The starting design is a 63-residue minibinder against a putative 3-mercaptopyruvate sulfurtransferase from Pseudomonas, and it sits with its first and third helices against the target. Every structure and outcome here is computed rather than measured.

Target sequence: MAIAQLISAAELEQLLDDKNRKIVVIDCRFALEDSAYGLASFQQGHIATAQFADLEQDLSGPVSKGVTGRHPLPDPATLSAKLQAWGVDDDSQIVLYDDGPGAFAARAWWLLAWLGKRSGVALLDGGLRAWREAGLGLTAEVKRVEPGNFIARPDNQLLISAAQLQHRLQDTIDAVGRPRPAALSW

Starting binder: MTDEEKEEFSLAAMQFLFSSDIDPKSEEFKKGYKALEKVVEKFEDPKRKKLLEFALKFIKTQM

The predicted pose of the binder on its target:
């Protein structure tokens, strides 16, 4: 299982200078109270070469009131096409960021893992806030990229039933009245 | 926990948080979320803990 790594602003700067890797930076900024926030912020300034991924338009599927939550899983073929449009190849190094809390970047990370991109994915630790604090610059220029060749290989084993997972978690809760750590045996 | 066990737990937790077919507003989901939150609070791997905390925070907004 590939694990997303946290990288520093300095490490991302070094990666952007490394011409031996295919680097795709994805800006995942979003505000729950203002759906236009992410794109507007991206247009005002972003990390050089970044592509913008909108939580609602790109990283979520259609919302069905009473059936889905606010951010259902997107269609794999649709998201795969967006990844290709952003220049993602199967072997690309992807760096995801948001403003700093990391929640929206973490959503994108998991979606990539679900679609089979399980290595070469990192999150910018501290997000854009850490980038700015390191004195690193932003650009408003949107880089045009050739479409990538990423092929989605959805791993539906990552879609375990909630009942199966909750059963494992409940066994740990039942034992926590008698301090038993963490792992749920898993 | 071994590193392998930490990895398997982290994957299962992310699956629960992001791929669940349970309504995040349901009592069933809230129980699982609360249990997971307690486990993550004591997680001994700082990098995995931080990633899990990001996911927990995102999903909290859906509840």
């Amino acid at each position: 299982m590939a694990i997303a790594q946290l990288i520093s602003a300095a490490e991302l700067e070094q990666l952007l200078d490394d011409k031996n890797r295919k680097i795709v930076v994805i800006d995942c900024r979003f505000a729950l109270e203002d759906s236009a926030y992410g794109l507007a912020s991206f247009q005002q300034g972003h990390i050089a070469t970044a592509q913008f991924a909108d939580l609602e338009q790109d990283l979520s599927g259609p919302v069905s009131k009473g059936v889905t939550g606010r951010h259902p899983l997107p269609d794999p073929a649709t998201l795969s096409a967006k990844l290709q449009a952003w220049g993602v190849d199967d072997d690309s190094q992807i760096v995801l960021y948001d403003d700093g809390p990391g929640a929206f970047a973490a959503r994108a990370w998991w979606l990539l893992a679900w679609l089979g991109k399980r290595s070469g994915v990192a999150l910018l630790d501290g997000g854009l806030r850490a980038w700015r604090e390191a004195g690193l610059g932003l650009t408003a220029e949107v880089k045009r990229v050739e479409p990538g060749n990423f092929i989605a290989r959805p791993d539906n084993q990552l879609l375990i039933s909630a009942a199966q997972l909750q059963h494992r978690l409940q066994d740990t809760i039942d034992a926590v009245g008698r301090p038993r750590p963490a792992a749920l045996s898993w | 926990m071994t590193d392998e066990e930490k990895e398997e737990f982290s994957l299962a937790a992310m699956q629960f948080l992001f791929s669940s077919d349970i309504d995040p507003k349901s009592e069933e989901f809230k129980k699982g979320y609360k249990a997971l939150e307690k486990v993550v609070e004591k997680f001994e791997d700082p990098k995995r803990k931080k990633l899990l905390e990001f996911a927990l925070k995102f999903i909290k907004t859906q509840m």

On helix 1, binder M14 and F18 rest against target W110, while binder Q15 and S19 hydrogen-bond to the backbone of target L158. On helix 3, binder L51, F54 and F58 cover largely nonpolar surface, and binder K50 forms a salt bridge with target D125. Each mutant is made from the running best binder, initially this one.

Problem: Is binding better after F54→L, or not?

Solution: Not better; it is predicted to be about unchanged, and the swap is not kept. On helix 3, phenylalanine lies against target P101, G102 and L123. Leucine loses L123 but keeps the others, suggesting that a smaller hydrophobic side chain can serve here.

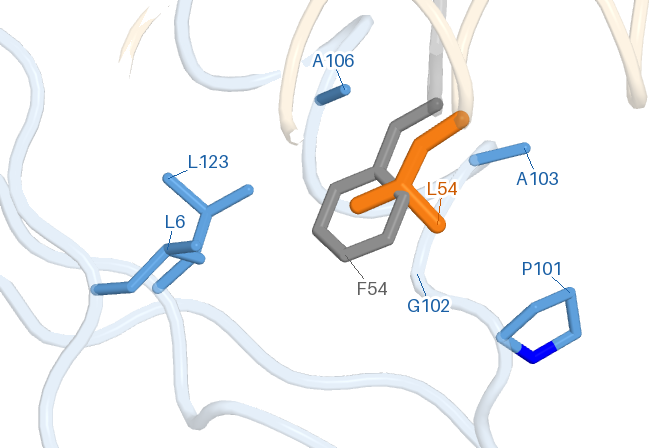
F54→L near target P101, G102 and L123, with the old side chain gray, the new one orange and target residues blue. Dashes in these pictures mark polar contacts in a single prediction; a bond that most other predictions lack is treated as absent in the text.

Problem: Would the L51→E mutant bind the target less well than the running best?

Solution: Yes, less well in the prediction, so L51 stays. This helix 3 leucine nestles among target A4, L6 and L123, whereas the mutant cannot be placed reliably. The likely cost is burying a charge among nonpolar side chains.

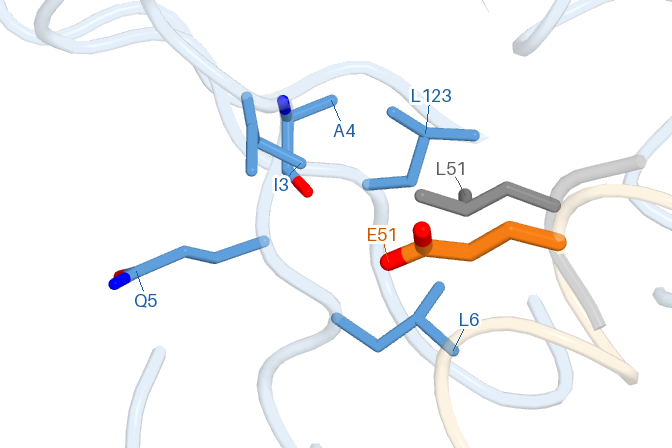
L51→E overlaid on the earlier design's pose, near target A4, L6 and L123.

Problem: What is your best estimate: does K31→R strengthen, weaken or preserve binding?

Solution: It preserves binding, by this prediction, and is not adopted. Neither side chain at this helix 2 position makes lasting contact with the target, and both are positively charged.

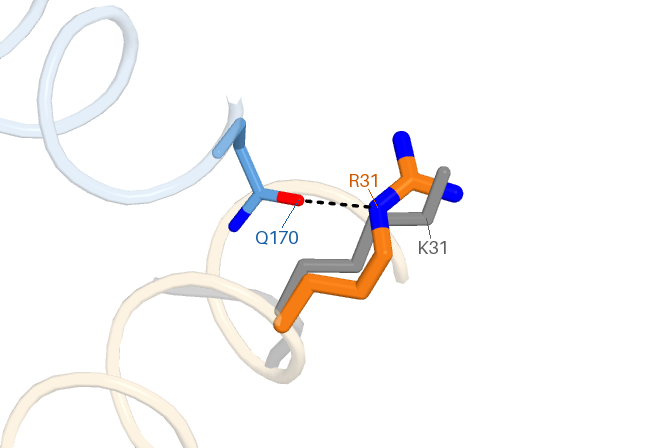
K31→R near target Q170, with the old binder overlaid on the new pose.

Problem: How does S20→G look for binding?

Solution: Unremarkable, with modelled binding about unchanged, so S20 remains. In the loop after helix 1, serine only brushes target A162 and glycine only brushes target H71. There seems to be little contact to lose.

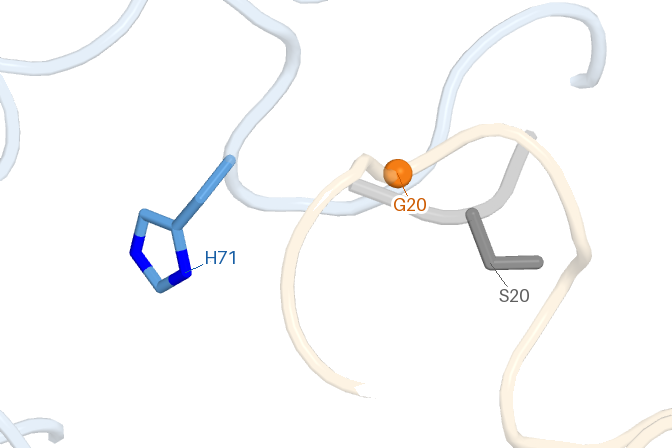
S20→G near target H71, with the old binder overlaid on the new pose.

Problem: Up, down or flat: how do K47→R and F58→Y together affect binding?

Solution: Flat, as predicted here, and neither helix 3 swap is kept. K47 grazes target L6, and arginine grazes target Q5 too. F58 sits among target L55, H71, A103, F104 and R107; tyrosine retains A103 and F104 and picks up target L32. The binder shifts, and new helix 1 contacts, including a salt bridge from E8 to target R118, may offset the losses.

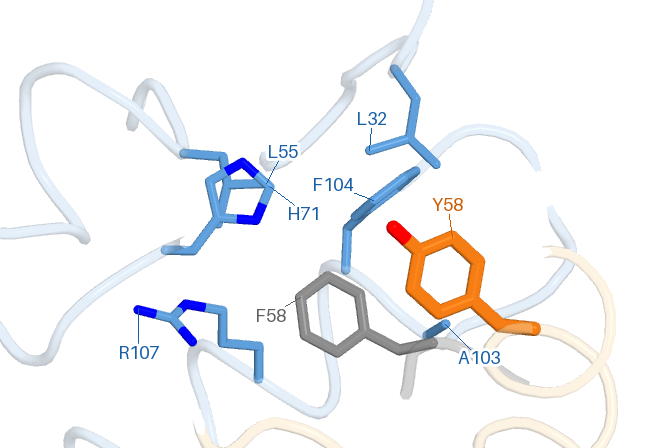
F58→Y among target L32, L55, H71, A103, F104 and R107.

Problem: Is binding better after L36→I and R48→E, or not?

Solution: Not better; computed binding is about the same, and the starting design stands. On helix 2, either residue at position 36 just reaches target L169. On helix 3, glutamate rests more fully on target I3 than arginine does. The binder moves, giving E7 a salt bridge to target R118 but taking M14 off target W109, perhaps an even trade.

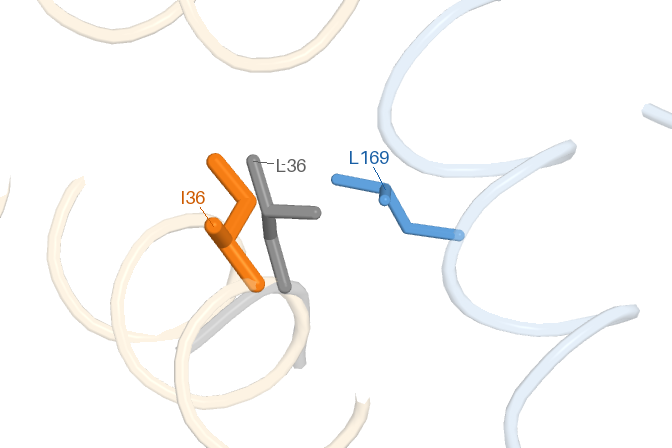
L36→I beside target L169.

Problem: Would the mutant with E8→L and A35→V bind less well than the running best?

Solution: Yes, it is expected to bind less well, and both swaps are dropped. Beforehand, E8 on helix 1 has no persistent target partner, and A35 on helix 2 skims target L169. The mutant has no dependable placement, and these sparse contacts do not explain the decline.

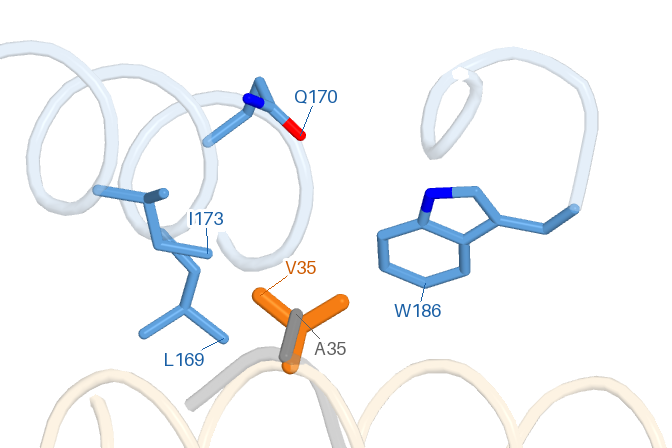
A35→V near target L169, Q170, I173 and W186.

Problem: Would you estimate that E7→L with F58→I strengthens, weakens or preserves binding?

Solution: It weakens binding, by this computed estimate, so neither is retained. E7 on helix 1 leans on target I3, and F58 fills the site around target F104; the mutant's position is uncertain. Since tyrosine is tolerated at 58, losing the aromatic ring is a plausible cause, though the swaps cannot be separated.

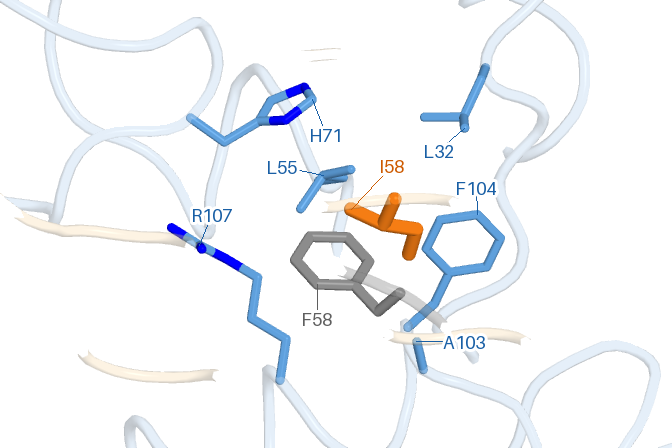
F58→I among target L55, H71, A103, F104 and R107.

Problem: How do Q15→R and F16→Y look for binding?

Solution: Very promising: predicted binding improves greatly, and this mutant becomes the running best. On helix 1, Q15 hydrogen-bonds to the backbone of target Q157 and L158 and touches target I160. Arginine keeps the Q157 bond and stretches along target W110, L158 and L165, despite the nearby positive charge of target R168. F16 lies on target L165, whereas tyrosine meets target Q166 and L169 and hydrogen-bonds to Q166. Arginine's reach and tyrosine's hydroxyl may both help, but neither is tested alone.

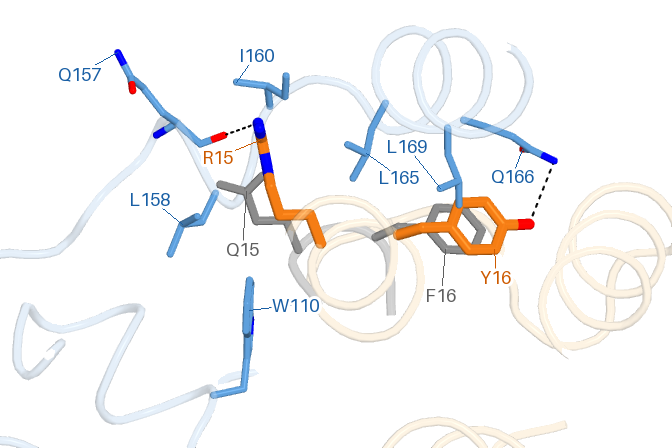
Q15→R and F16→Y near target W110, Q157, L158, L165, Q166 and L169.

Problem: Up, down or flat: how do K50→Y and F58→E affect binding?

Solution: Far down in the prediction, and both are discarded. K50 lies against target L6 and pairs with target D125, while F58 contacts target L55, A103, F104 and R107. No trustworthy pose emerges for the mutant. Tyrosine cannot form the salt bridge, and glutamate brings charge to a mostly nonpolar site, so either could unseat helix 3.

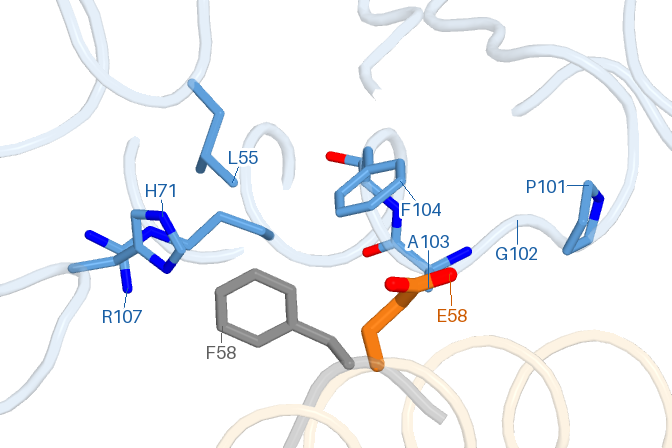
F58→E overlaid on the earlier design's pose, near target L55, A103, F104 and R107.

Problem: Is binding better after G32→L, or not?

Solution: Better, yes, as modelled, and L32 joins the running best. On helix 2, glycine scarcely reaches target I173, while leucine settles against target L169. The binder shifts, bringing S19 to target L73 and S20 to target T68, although R15 loses its bond to target Q157. The gain may come from added nonpolar contact, or from leucine favoring a helix more than glycine does.

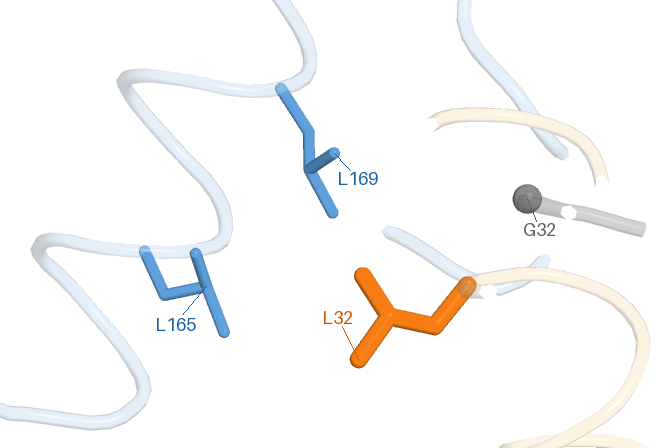
G32→L near target L165 and L169.

Problem: Would the mutant with L52→V and T61→W bind less well than the running best?

Solution: Yes, far less well by prediction, so neither helix 3 swap is kept. L52 contacts target I3 and W109, which the shorter valine no longer holds. Tryptophan keeps T61's contact with target L32 and adds target F104, but a backbone hydrogen bond to target R70 disappears. In the shifted pose, binder L11 leaves target W109 and binder M14 leaves target W110. Either lost reach or added bulk could be responsible.

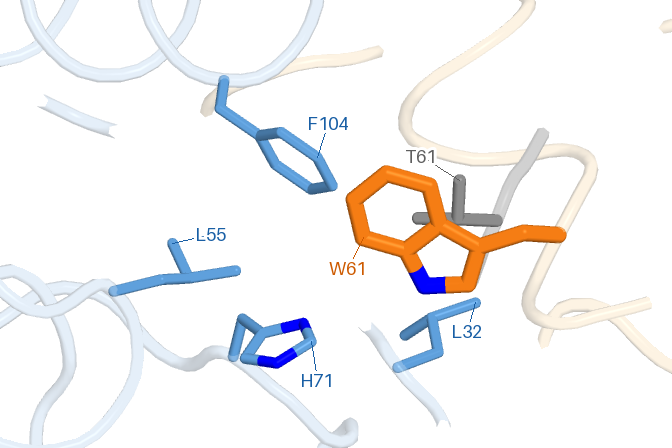
T61→W near target L32, L55, H71 and F104.

Problem: By your best estimate, does A55→F strengthen, weaken or preserve binding?

Solution: It weakens predicted binding sharply, and A55 stays. This helix 3 alanine lightly touches target A106 and W109. Phenylalanine presses against target A106, R107 and W110, but binder F18 loses those last two partners. The new ring apparently competes for space that F18 already uses.

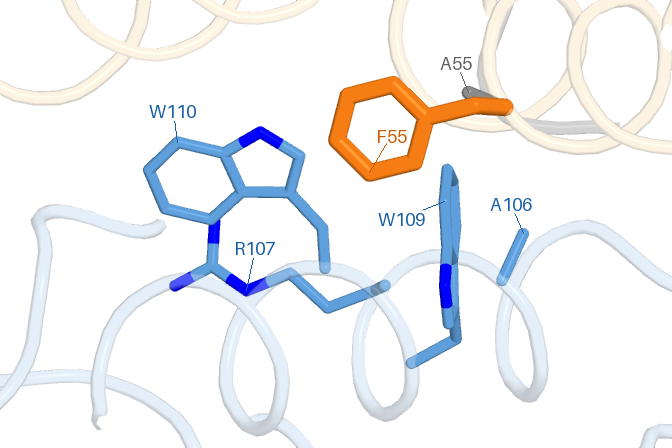
A55→F among target A106, R107, W109 and W110.

Problem: How do E7→V and F9→Y look for binding?

Solution: Promising: modelled binding improves, and both helix 1 swaps enter the running best. E7 touches target A2 and I3 and hydrogen-bonds to the I3 backbone; valine instead rests on target M1 and I3. The ring at position 9 moves from target R168, L169 and T172 to target L165. Binder E8 gains a salt bridge to target R118, while binder L32 leaves target L169. Neither swap earns sole credit, and the earlier mutant containing E7→L cautions against assuming that any hydrophobic residue helps there.

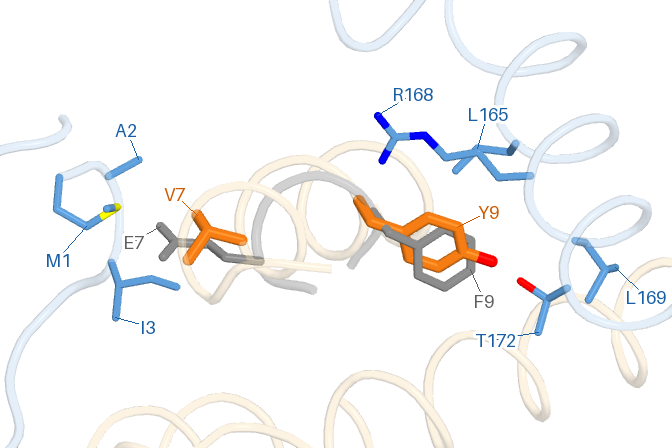
E7→V and F9→Y near target M1, I3, L165, R168 and L169.

Problem: Up, down or flat: how do Y9→E and F43→E affect binding?

Solution: Steeply down, as computed, so the running best stands. Glutamate at position 9 gives up target L165 and only skirts target R168 and T172. The binder shifts, breaking its E8 salt bridge. Loop position 43 has no stable target contact before or after, so any harm there may come through the binder's own fold.

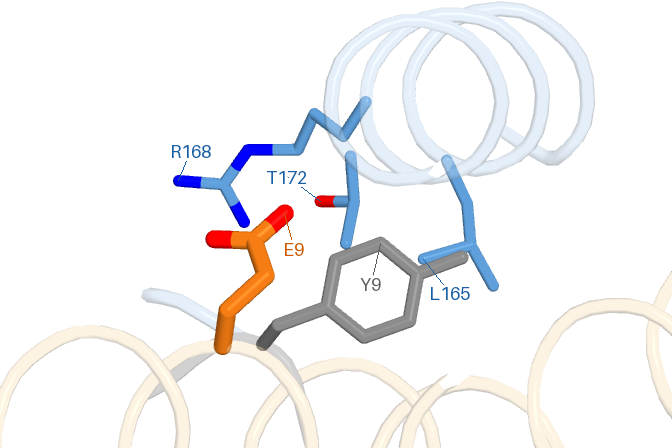
Y9→E near target L165, R168 and T172.

Problem: Is binding better after M1→S and L11→P, or not?

Solution: No, it is predicted to be much worse, and neither swap is kept. The binder's first residue has no steady partner either way. L11 lies on target W109 and makes a backbone hydrogen bond to target W110; proline does neither. The binder moves, and its V7 and M14 lose contacts too. Proline, lacking a backbone amide hydrogen, probably disrupts helix 1, though it is not tested alone.

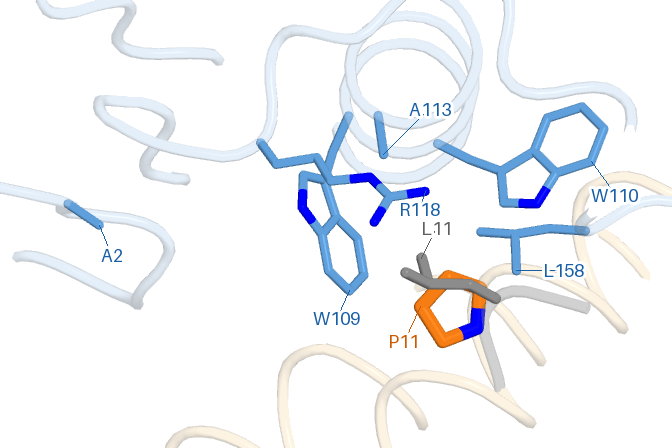
L11→P near target W109, W110, A113 and R118.

The best design overall carries E7→V, F9→Y, Q15→R, F16→Y and G32→L. It is predicted to bind far better than the start, with a confidently modelled interface.

Final binder: MTDEEKVEYSLAAMRYLFSSDIDPKSEEFKKLYKALEKVVEKFEDPKRKKLLEFALKFIKTQM

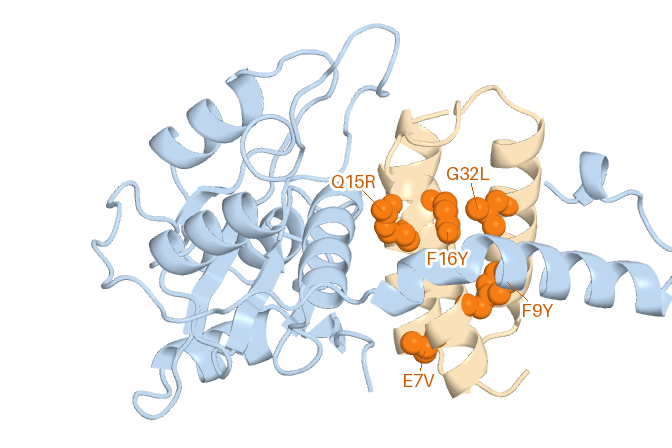
The final complex, with the target pale blue, the binder pale orange and side chains that differ from the start as orange spheres.

The predictions favor a binder that surrounds target W109 and W110 with nonpolar side chains, here L11, M14, F18, L51 and L52. On helix 1, they favor long R15 paired with aromatic Y16, and compact V7 paired with Y9, with E8 available to target R118. Helix 2 does better with leucine than glycine at 32. On helix 3, the favored arrangement has positive K50 opposite target D125, a hydrophobic residue at 54, a small one at 55 and an aromatic ring at 58 beside target F104.

The predictions argue against negative charge at binder position 51 and a bulky ring at 55. Less certainly, because the swaps come in pairs, they discourage proline at 11, glutamate at 9, 43 or 58, a shorter side chain at 52 and tryptophan at 61. Added bulk appears useful only where it leaves the contacts around the target's W109 and W110 intact.